# Shaping a minibinder around a proline and its glycine neighbors

A proline near the start of a helix marks this site, and the glycines around it leave much of the nearby backbone accessible. The target is a dinitrogenase iron-molybdenum cofactor biosynthesis domain-containing protein from a Candidatus Bathyarchaeota archaeon.

Target sequence: MVKLKIAVPTKAYAGLEDVVSEVFGKAKTFTIVEVENGQIRNVHVIDNPAASYDYGSGPVAVKTLADLKVDFVLAAELGPGASGLLEHHNIRKVLVKPNTKVSDAVKENVAKLKV

The starting minibinder, 66 residues long: SKILDAIRAFLRERIDSEEEIEYLTKILYYAYMGIVEEDGPISPEKFIEWLRENAKFLGLERRKNQ

In silico complex, binder last:
């Protein structure tokens, strides 16, 4: 049984119907998608605590995802600093186009997410 | 460099292992880079103050009690 927790930086609270945010650290929300054996099993949305930081939103966002035990991030933009922090936490990144619907981003990449 | 030396000094206040300090120095340098990329330049002193303010959240609380 393969169970994966995927984080997607998003713009609102629409879950699978939301879209991938242009930004990572200052995204309004993260949509957390749990996939089991290639199928979406659970979706919930959190406010991004990092969005309220004047400084350090990227590091705070990564730490937030690490504490949630996220396995993958599907994001439109990740700089070298954020990428290095994600790698430290064994969170794999998949680059996706901004404004892609969350459900599409997950489904189109599910085969890559198994490993 | 000034930023790396500042990070090591901060970590030595909290961590006894030189091996762990070197490993975490690299990681915290990534955090520094992330701030510069998203929020603009920050002095080493301001970055260390940021680390102190966020130490508990970042899991960098003191570990010298062994």
């Amino acid at each position: 049984m393969v169970k994966l927790k995927i984080a997607v930086p998003t713009k609102a609270y629409a879950g699978l119907e939301d879209v991938v945010s242009e930004v990572f650290g200052k995204a309004k929300t993260f949509t957390i998608v749990e996939v089991e054996n290639g199928q979406i099993r659970n979706v919930h949305v959190i406010d991004n605590p990092a969005a309220s930081y004047d400084y350090g939103s990227g590091p705070v966002a990564v730490k937030t995802l690490a504490d949630l035990k996220v396995d993958f991030v599907l994001a439109a933009e990740l700089g070298p600093g954020a990428s290095g922090l994600l790698e430290h936490h064994n969170i794999r990144k998949v680059l996706v186009k901004p404004n892609t619907k969350v459900s599409d981003a997950v489904k189109e990449n599910v085969a890559k997410l198994k490993v | 460099s000034k930023i790396l030396d500042a990070i090591r000094a901060f970590l030595r206040e909290r961590i006894d292992s030189e091996e762990e300090i070197e490993y975490l120095t690299k990681i915290l340098y990534y955090a520094y880079m992330g701030i510069v990329e998203e929020d603009g330049p920050i002095s080493p002193e301001k970055f260390i103050e940021w680390l102190r303010e966020n130490a508990k959240f970042l899991g960098l609380e003191r570990r010298k009690n062994q």

The binder's second helix runs from the target's H88, past that proline, P59, to Y55. Its third helix lies against the target's Y53, Y55, V60 and K63. All structures and binding outcomes here are computed, not measured. Each variant applies one or more swaps to the incumbent, the best design so far, and is compared with it. Swaps always name binder residues.

## Along the second helix

How does I35K look for binding? Very poor: predicted binding deteriorates sharply. In the incumbent, I35 of the second helix rests against the target's G56 and P59, whereas the lysine variant has no reliable docked position. A charged side chain probably suits this glycine and proline surface badly, since nothing there offsets the cost of burying it.

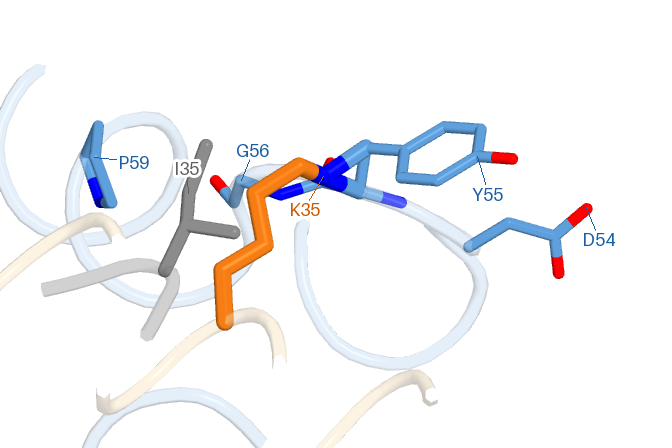
I35K beside target D54, Y55, G56 and P59, with the old side chain gray, the new one orange and target residues blue. Throughout, dashed lines are the polar contacts of just the one model drawn; a bond that most other predictions lack is treated as absent in the text.

What happens if we introduce Y23Q+Y30L+D39V+G59Y? Predicted binding decreases. Q23 loses the tyrosine's hydrogen bond and packing with the target's H88, while L30 still covers G84 and L85. V39 stays against the target's Y55 but gives up a salt bridge to K26 and a hydrogen bond to the G56 backbone, both of which binder E38 takes over. In a binder loop, Y59 newly reaches the target's K63 and H89. These gains apparently fall short, but no single swap can be blamed.

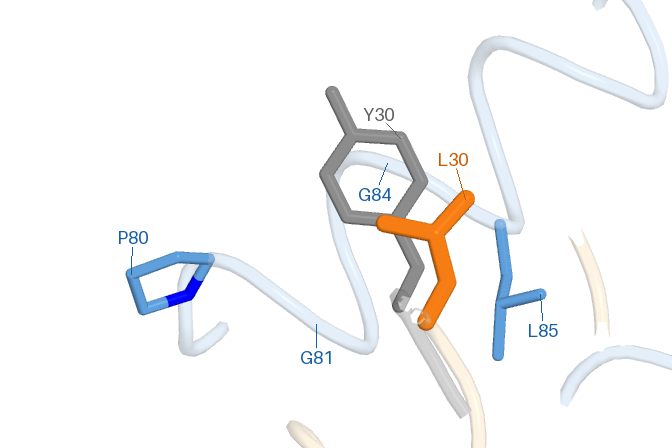
Y30L with target P80, G81, G84 and L85.

## The third helix

What is the impact of N54E? Predicted binding strength is essentially unaffected, and the incumbent stays. N54 hydrogen-bonds to the target's Y53, which the glutamate only grazes. Binder W50 also loses its hydrogen bond to the target's Y55 backbone and its contact with V60. These interactions seem to have some slack.

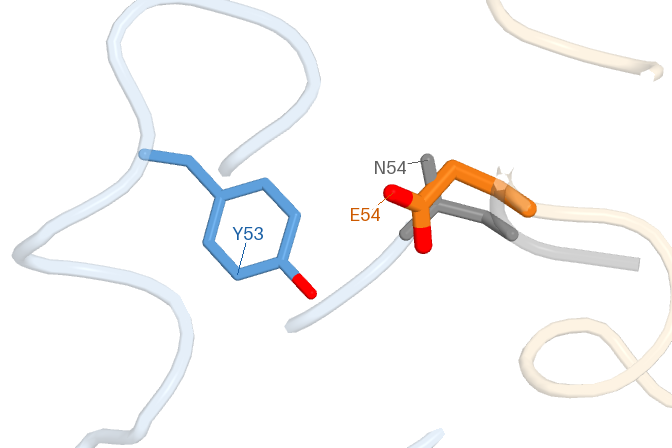
N54E next to target Y53.

What's the verdict on L58F? Favorable: predicted binding is stronger, and this variant becomes the incumbent. The leucine only brushes the target's K63, while phenylalanine lies against P59, V60 and K63. The larger ring plausibly fills space over a nonpolar patch that includes the hydrocarbon stem of the lysine.

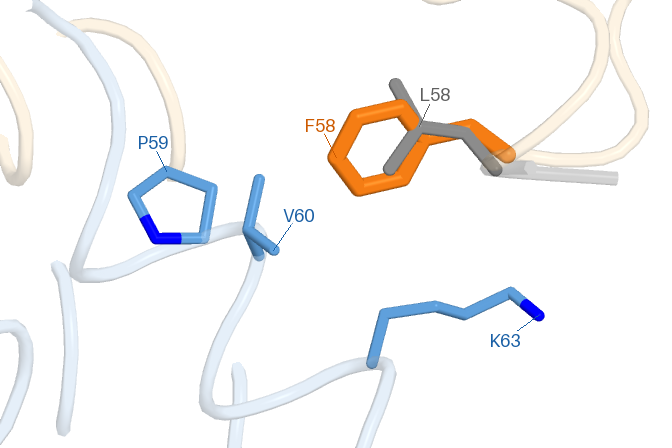
L58F with target P59, V60 and K63.

## The second helix and the glycine-rich surface

Say we put D39E into the binder: gain, loss or no real change? A predicted loss. At the end of the second helix, glutamate keeps the salt bridge to the target's K26 and the contact with Y55, but drops the hydrogen bond to the G56 backbone. The extra carbon may place the acid less comfortably here, so conserving charge is no guarantee.

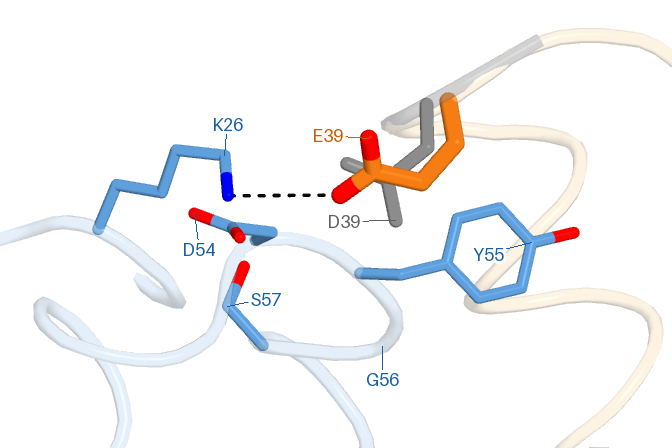
D39E among target K26, D54, Y55, G56 and S57.

How does Y30R look? Very poor, with a large fall in predicted binding. Y30 spreads over the target's G81, G84 and L85, and arginine retains only G84. Binder M33 and E37 also slip away from the target's P80 and G79, respectively. A flexible, charged chain is probably a poor substitute for a broad ring on this nonpolar helix face.

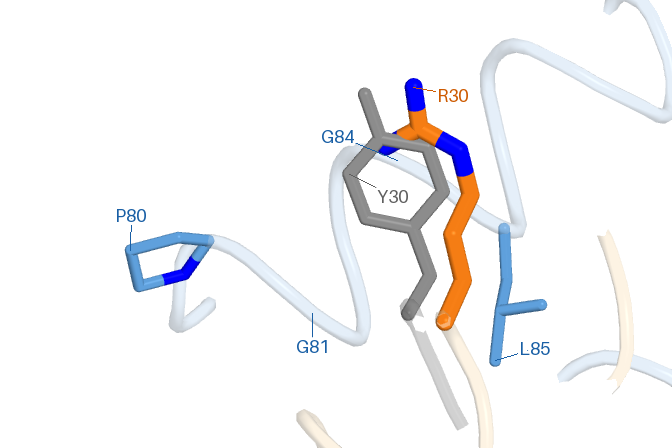
Y30R against target P80, G81, G84 and L85.

What happens with G34F? Predicted binding increases, and the swap joins L58F in the incumbent. Glycine, midway along the second helix, scarcely meets the target's G81. Phenylalanine settles among the target's F24, G58, P59, V62, G81 and A82, apparently filling a vacant hydrophobic pocket. Its neighbors engage further too: binder M33 meets target G81, I35 meets Y55, and E37 adds a hydrogen bond to the A82 backbone.

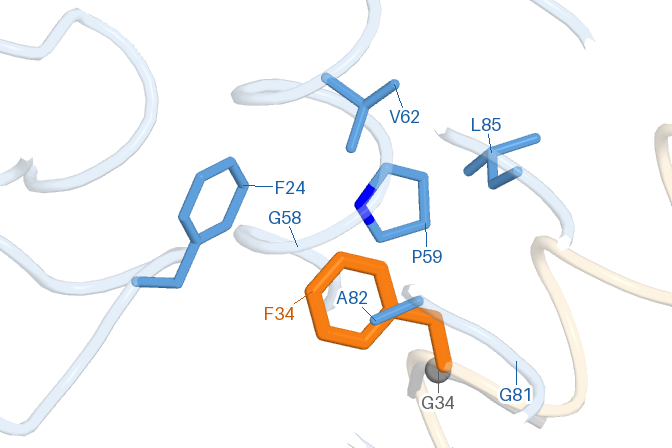
G34F surrounded by target F24, G58, P59, V62, G81, A82 and L85.

What does K26E do to binding strength? It is predicted to stay about the same, so the swap is not kept. The binder's K26 has no lasting contact with the target. Glutamate touches the target's H88, as Y30 now does, while Y23 lets go of it. This looks like an even trade at the interface's edge.

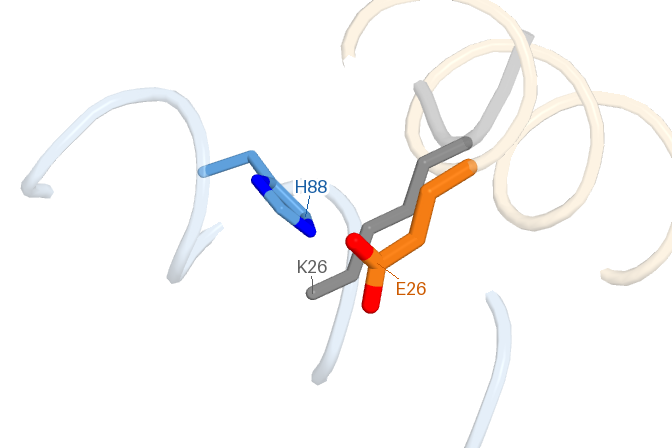
Binder swap K26E near target H88.

What's the verdict on E37T? Strongly unfavorable: predicted binding is much weaker. E37 lies along the target's G79, P80 and G81 and hydrogen-bonds to the backbone of G81 and A82. With threonine, no dependable binding arrangement emerges. Backbone NH groups at the start of a helix welcome a carboxylate, and threonine probably lacks both the reach and the charge to serve them.

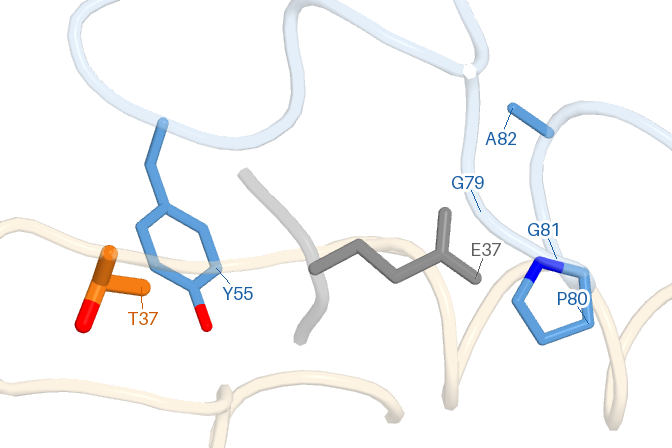
E37T, laid onto the incumbent's pose, with target Y55, G79, P80, G81 and A82.

## Across both helices

Is F34I+I35L+D39V+F57W a gain, a loss or neither? A large predicted loss. The swaps alter the ring in the pocket, its neighbor on the target's P59, the acid paired with the target's K26, and the ring on V60 and K63. The variant cannot be placed with confidence, so the contacts do not reveal which change matters most.

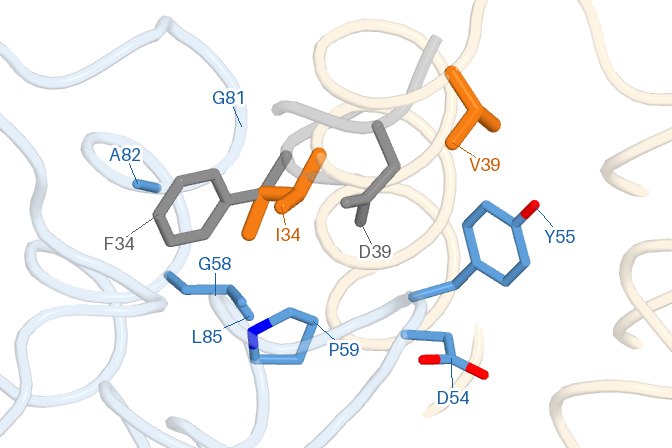
F34I and D39V with target D54, Y55, G58, P59, G81, A82 and L85.

How does Y23D+I27N+F57Y+F58M look? Very poor: binding is expected to deteriorate greatly. D23 hardly reaches the target's H88, although N27 keeps its contact there and adds a hydrogen bond. Y57 merely skims the target's Y53 and K63, and M58 holds P59 but releases V60 and K63. Binder W50 loses its hydrogen bond to the Y55 backbone too. Thinner nonpolar coverage is a plausible cause, though the swaps cannot be separated.

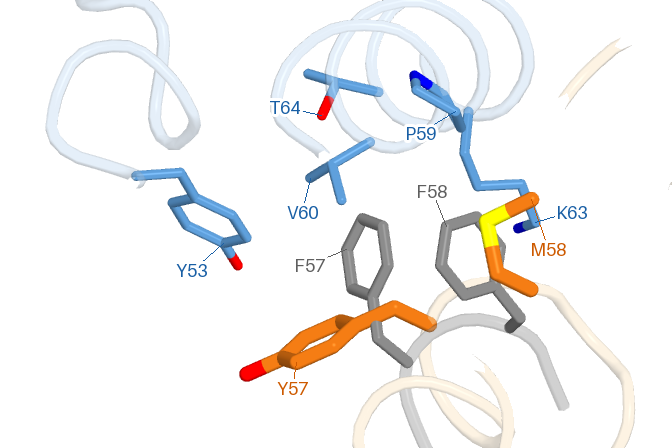
F58M and F57Y with target Y53, P59, V60, K63 and T64.

What happens under Y30F+F34L+E37D+D39A? Predicted binding decreases steeply. F30 preserves contact with the target's G84 and L85, but L34 stays in the pocket without reaching F24 or V62. The shorter D37 loses the hydrogen bonds to the target's G81 and A82 backbone, and A39 keeps only Y55. Several side chains shrink together, and their lost reach may add up.

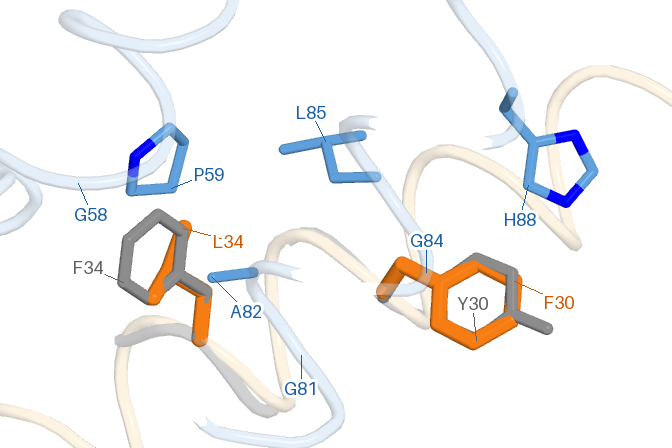
F34L and Y30F with target G58, P59, G81, A82, G84, L85 and H88.

What is the impact of E37V+E38I+I42E+F57D? Predicted binding strength drops far below the incumbent's, and the docking is uncertain. Nonpolar residues replace the glutamates that bond to the target's backbone, E37 at G81 and A82 and E38 at G25 and G58. Meanwhile, acids replace loop residue I42, on the target's Y55, and F57, on V60 and K63. Either mismatch could contribute.

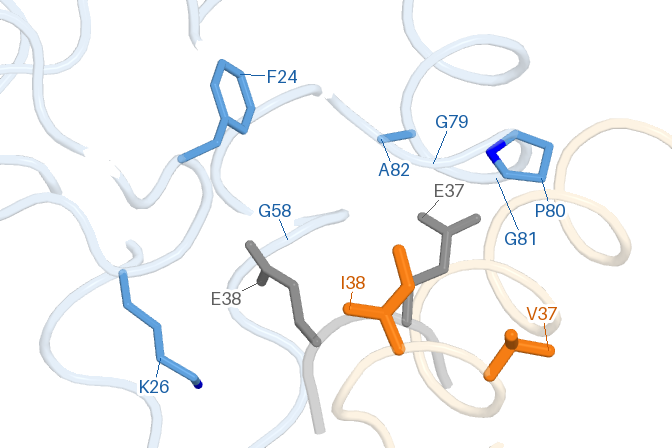
E38I and E37V, overlaid on the incumbent's pose, with target F24, K26, G58, G79, P80, G81 and A82.

## Around the end of the second helix

What's the verdict on E37V alone? Strongly unfavorable, with much weaker predicted binding. Valine makes no stable contact where glutamate bonded to the target's backbone. Binder M33 also leaves the target's P80 and F34 leaves V62, although Y30 gains G81. As with threonine, a short, uncharged side chain seems unable to anchor this stretch.

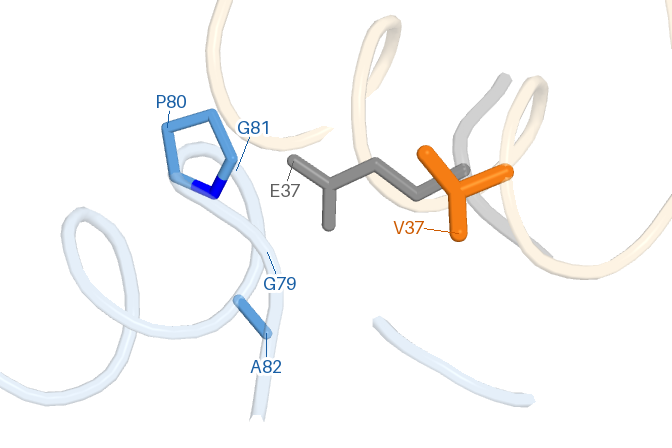
E37V beside target G79, P80, G81 and A82.

Say we build E37N+D39Y+N54E+F58Y: does binding gain, lose or hold? The prediction is a heavy loss, with no trustworthy pose. The variant removes the acids facing the target's G81 and K26, changes the partner of Y53, and adds a hydroxyl to the ring over P59 and V60. Earlier results make E37N a suspect, but it is not isolated here.

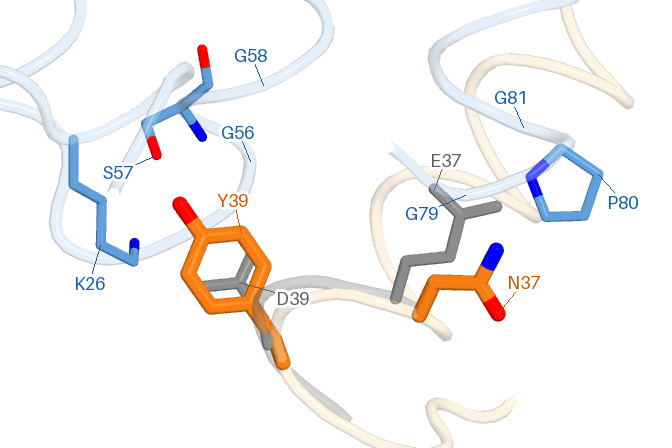
D39Y and E37N, superimposed on the incumbent's pose, with target K26, G56, S57, G58, G79, P80 and G81.

How does E38K look? Poor: predicted binding deteriorates. E38 hydrogen-bonds to the backbone of the target's G25 and G58, while lysine finds no steady partner. Binder D39 also loses its salt bridge to the target's K26, and E37 its bond to A82, while contacts around H88 reshuffle. A positive charge probably fits badly among backbone NH groups and beside a target lysine.

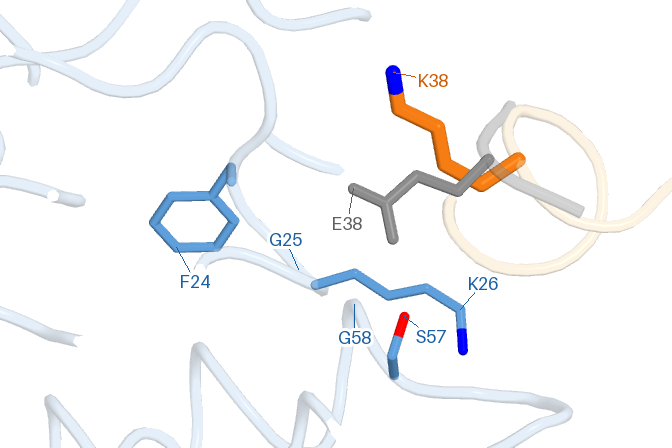
E38K with target F24, G25, K26, S57 and G58.

What happens with Y23L+A31S+D39Y+F57L? Predicted binding increases, and all four swaps are kept. L23 leaves the target's H88, while S31 still sits on P59 and L57 on V60 and K63. Y39 stays against the target's Y55 but forfeits the K26 salt bridge and the G56 hydrogen bond. Binder K46 replaces I42 against Y55. The contacts do not explain the gain, and no swap can claim it alone. In this combination, the acid at position 39 is evidently dispensable.

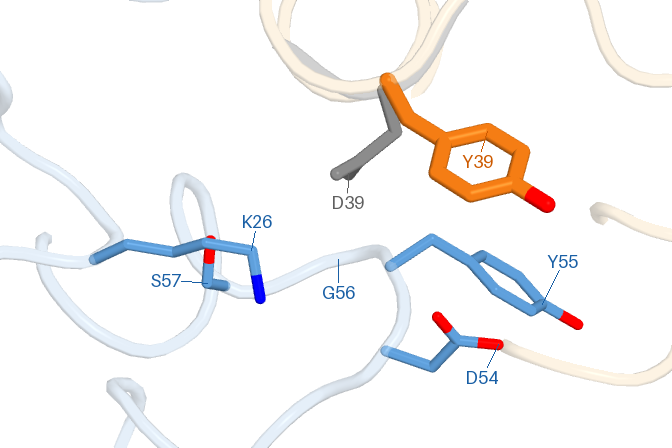
D39Y among target K26, D54, Y55, G56 and S57.

## What this target wants from a binder

That last variant is the best overall, combining L58F, G34F and Y23L+A31S+D39Y+F57L. Its modelled interface is confident, and it is predicted to bind far better than the starting design.

Final sequence: SKILDAIRAFLRERIDSEEEIELLTKILYYSYMFIVEEYGPISPEKFIEWLRENAKLFGLERRKNQ

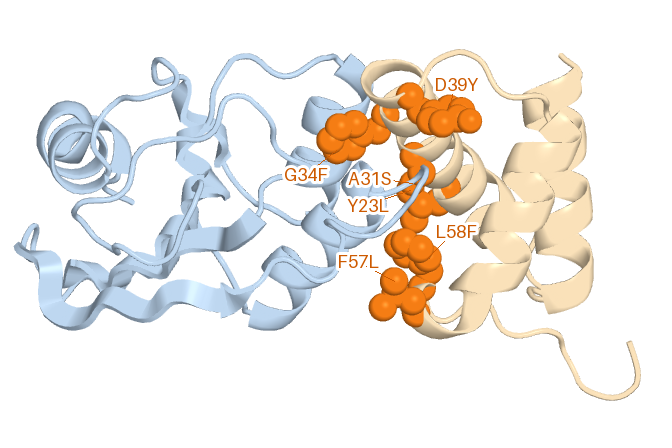
The whole final complex, with the target pale blue, the binder pale orange and side chains that differ from the start as orange spheres.

The predictions favor a nonpolar center built around the target's P59. Phenylalanine at binder position 34 fills the pocket by the target's F24 and V62, and phenylalanine at 58 covers P59, V60 and K63. Binder I35 and W50 lie over the target's Y55, G56 and P59, though W50 is never varied, and Y30 covers G84 and L85.

Beside that center, the predictions favor glutamates that reach the target's backbone: E37 for G81 and A82, and E38 for G25 and G58. Every variant that replaces E37 fares far worse.

There appears to be more freedom at binder positions 26 and 54, and the final combination accommodates L23, S31, Y39 and L57. The changes to avoid, by these predictions, are positive charges at binder positions 30, 35 and 38, short or uncharged side chains at 37, and lengthening D39 to glutamate.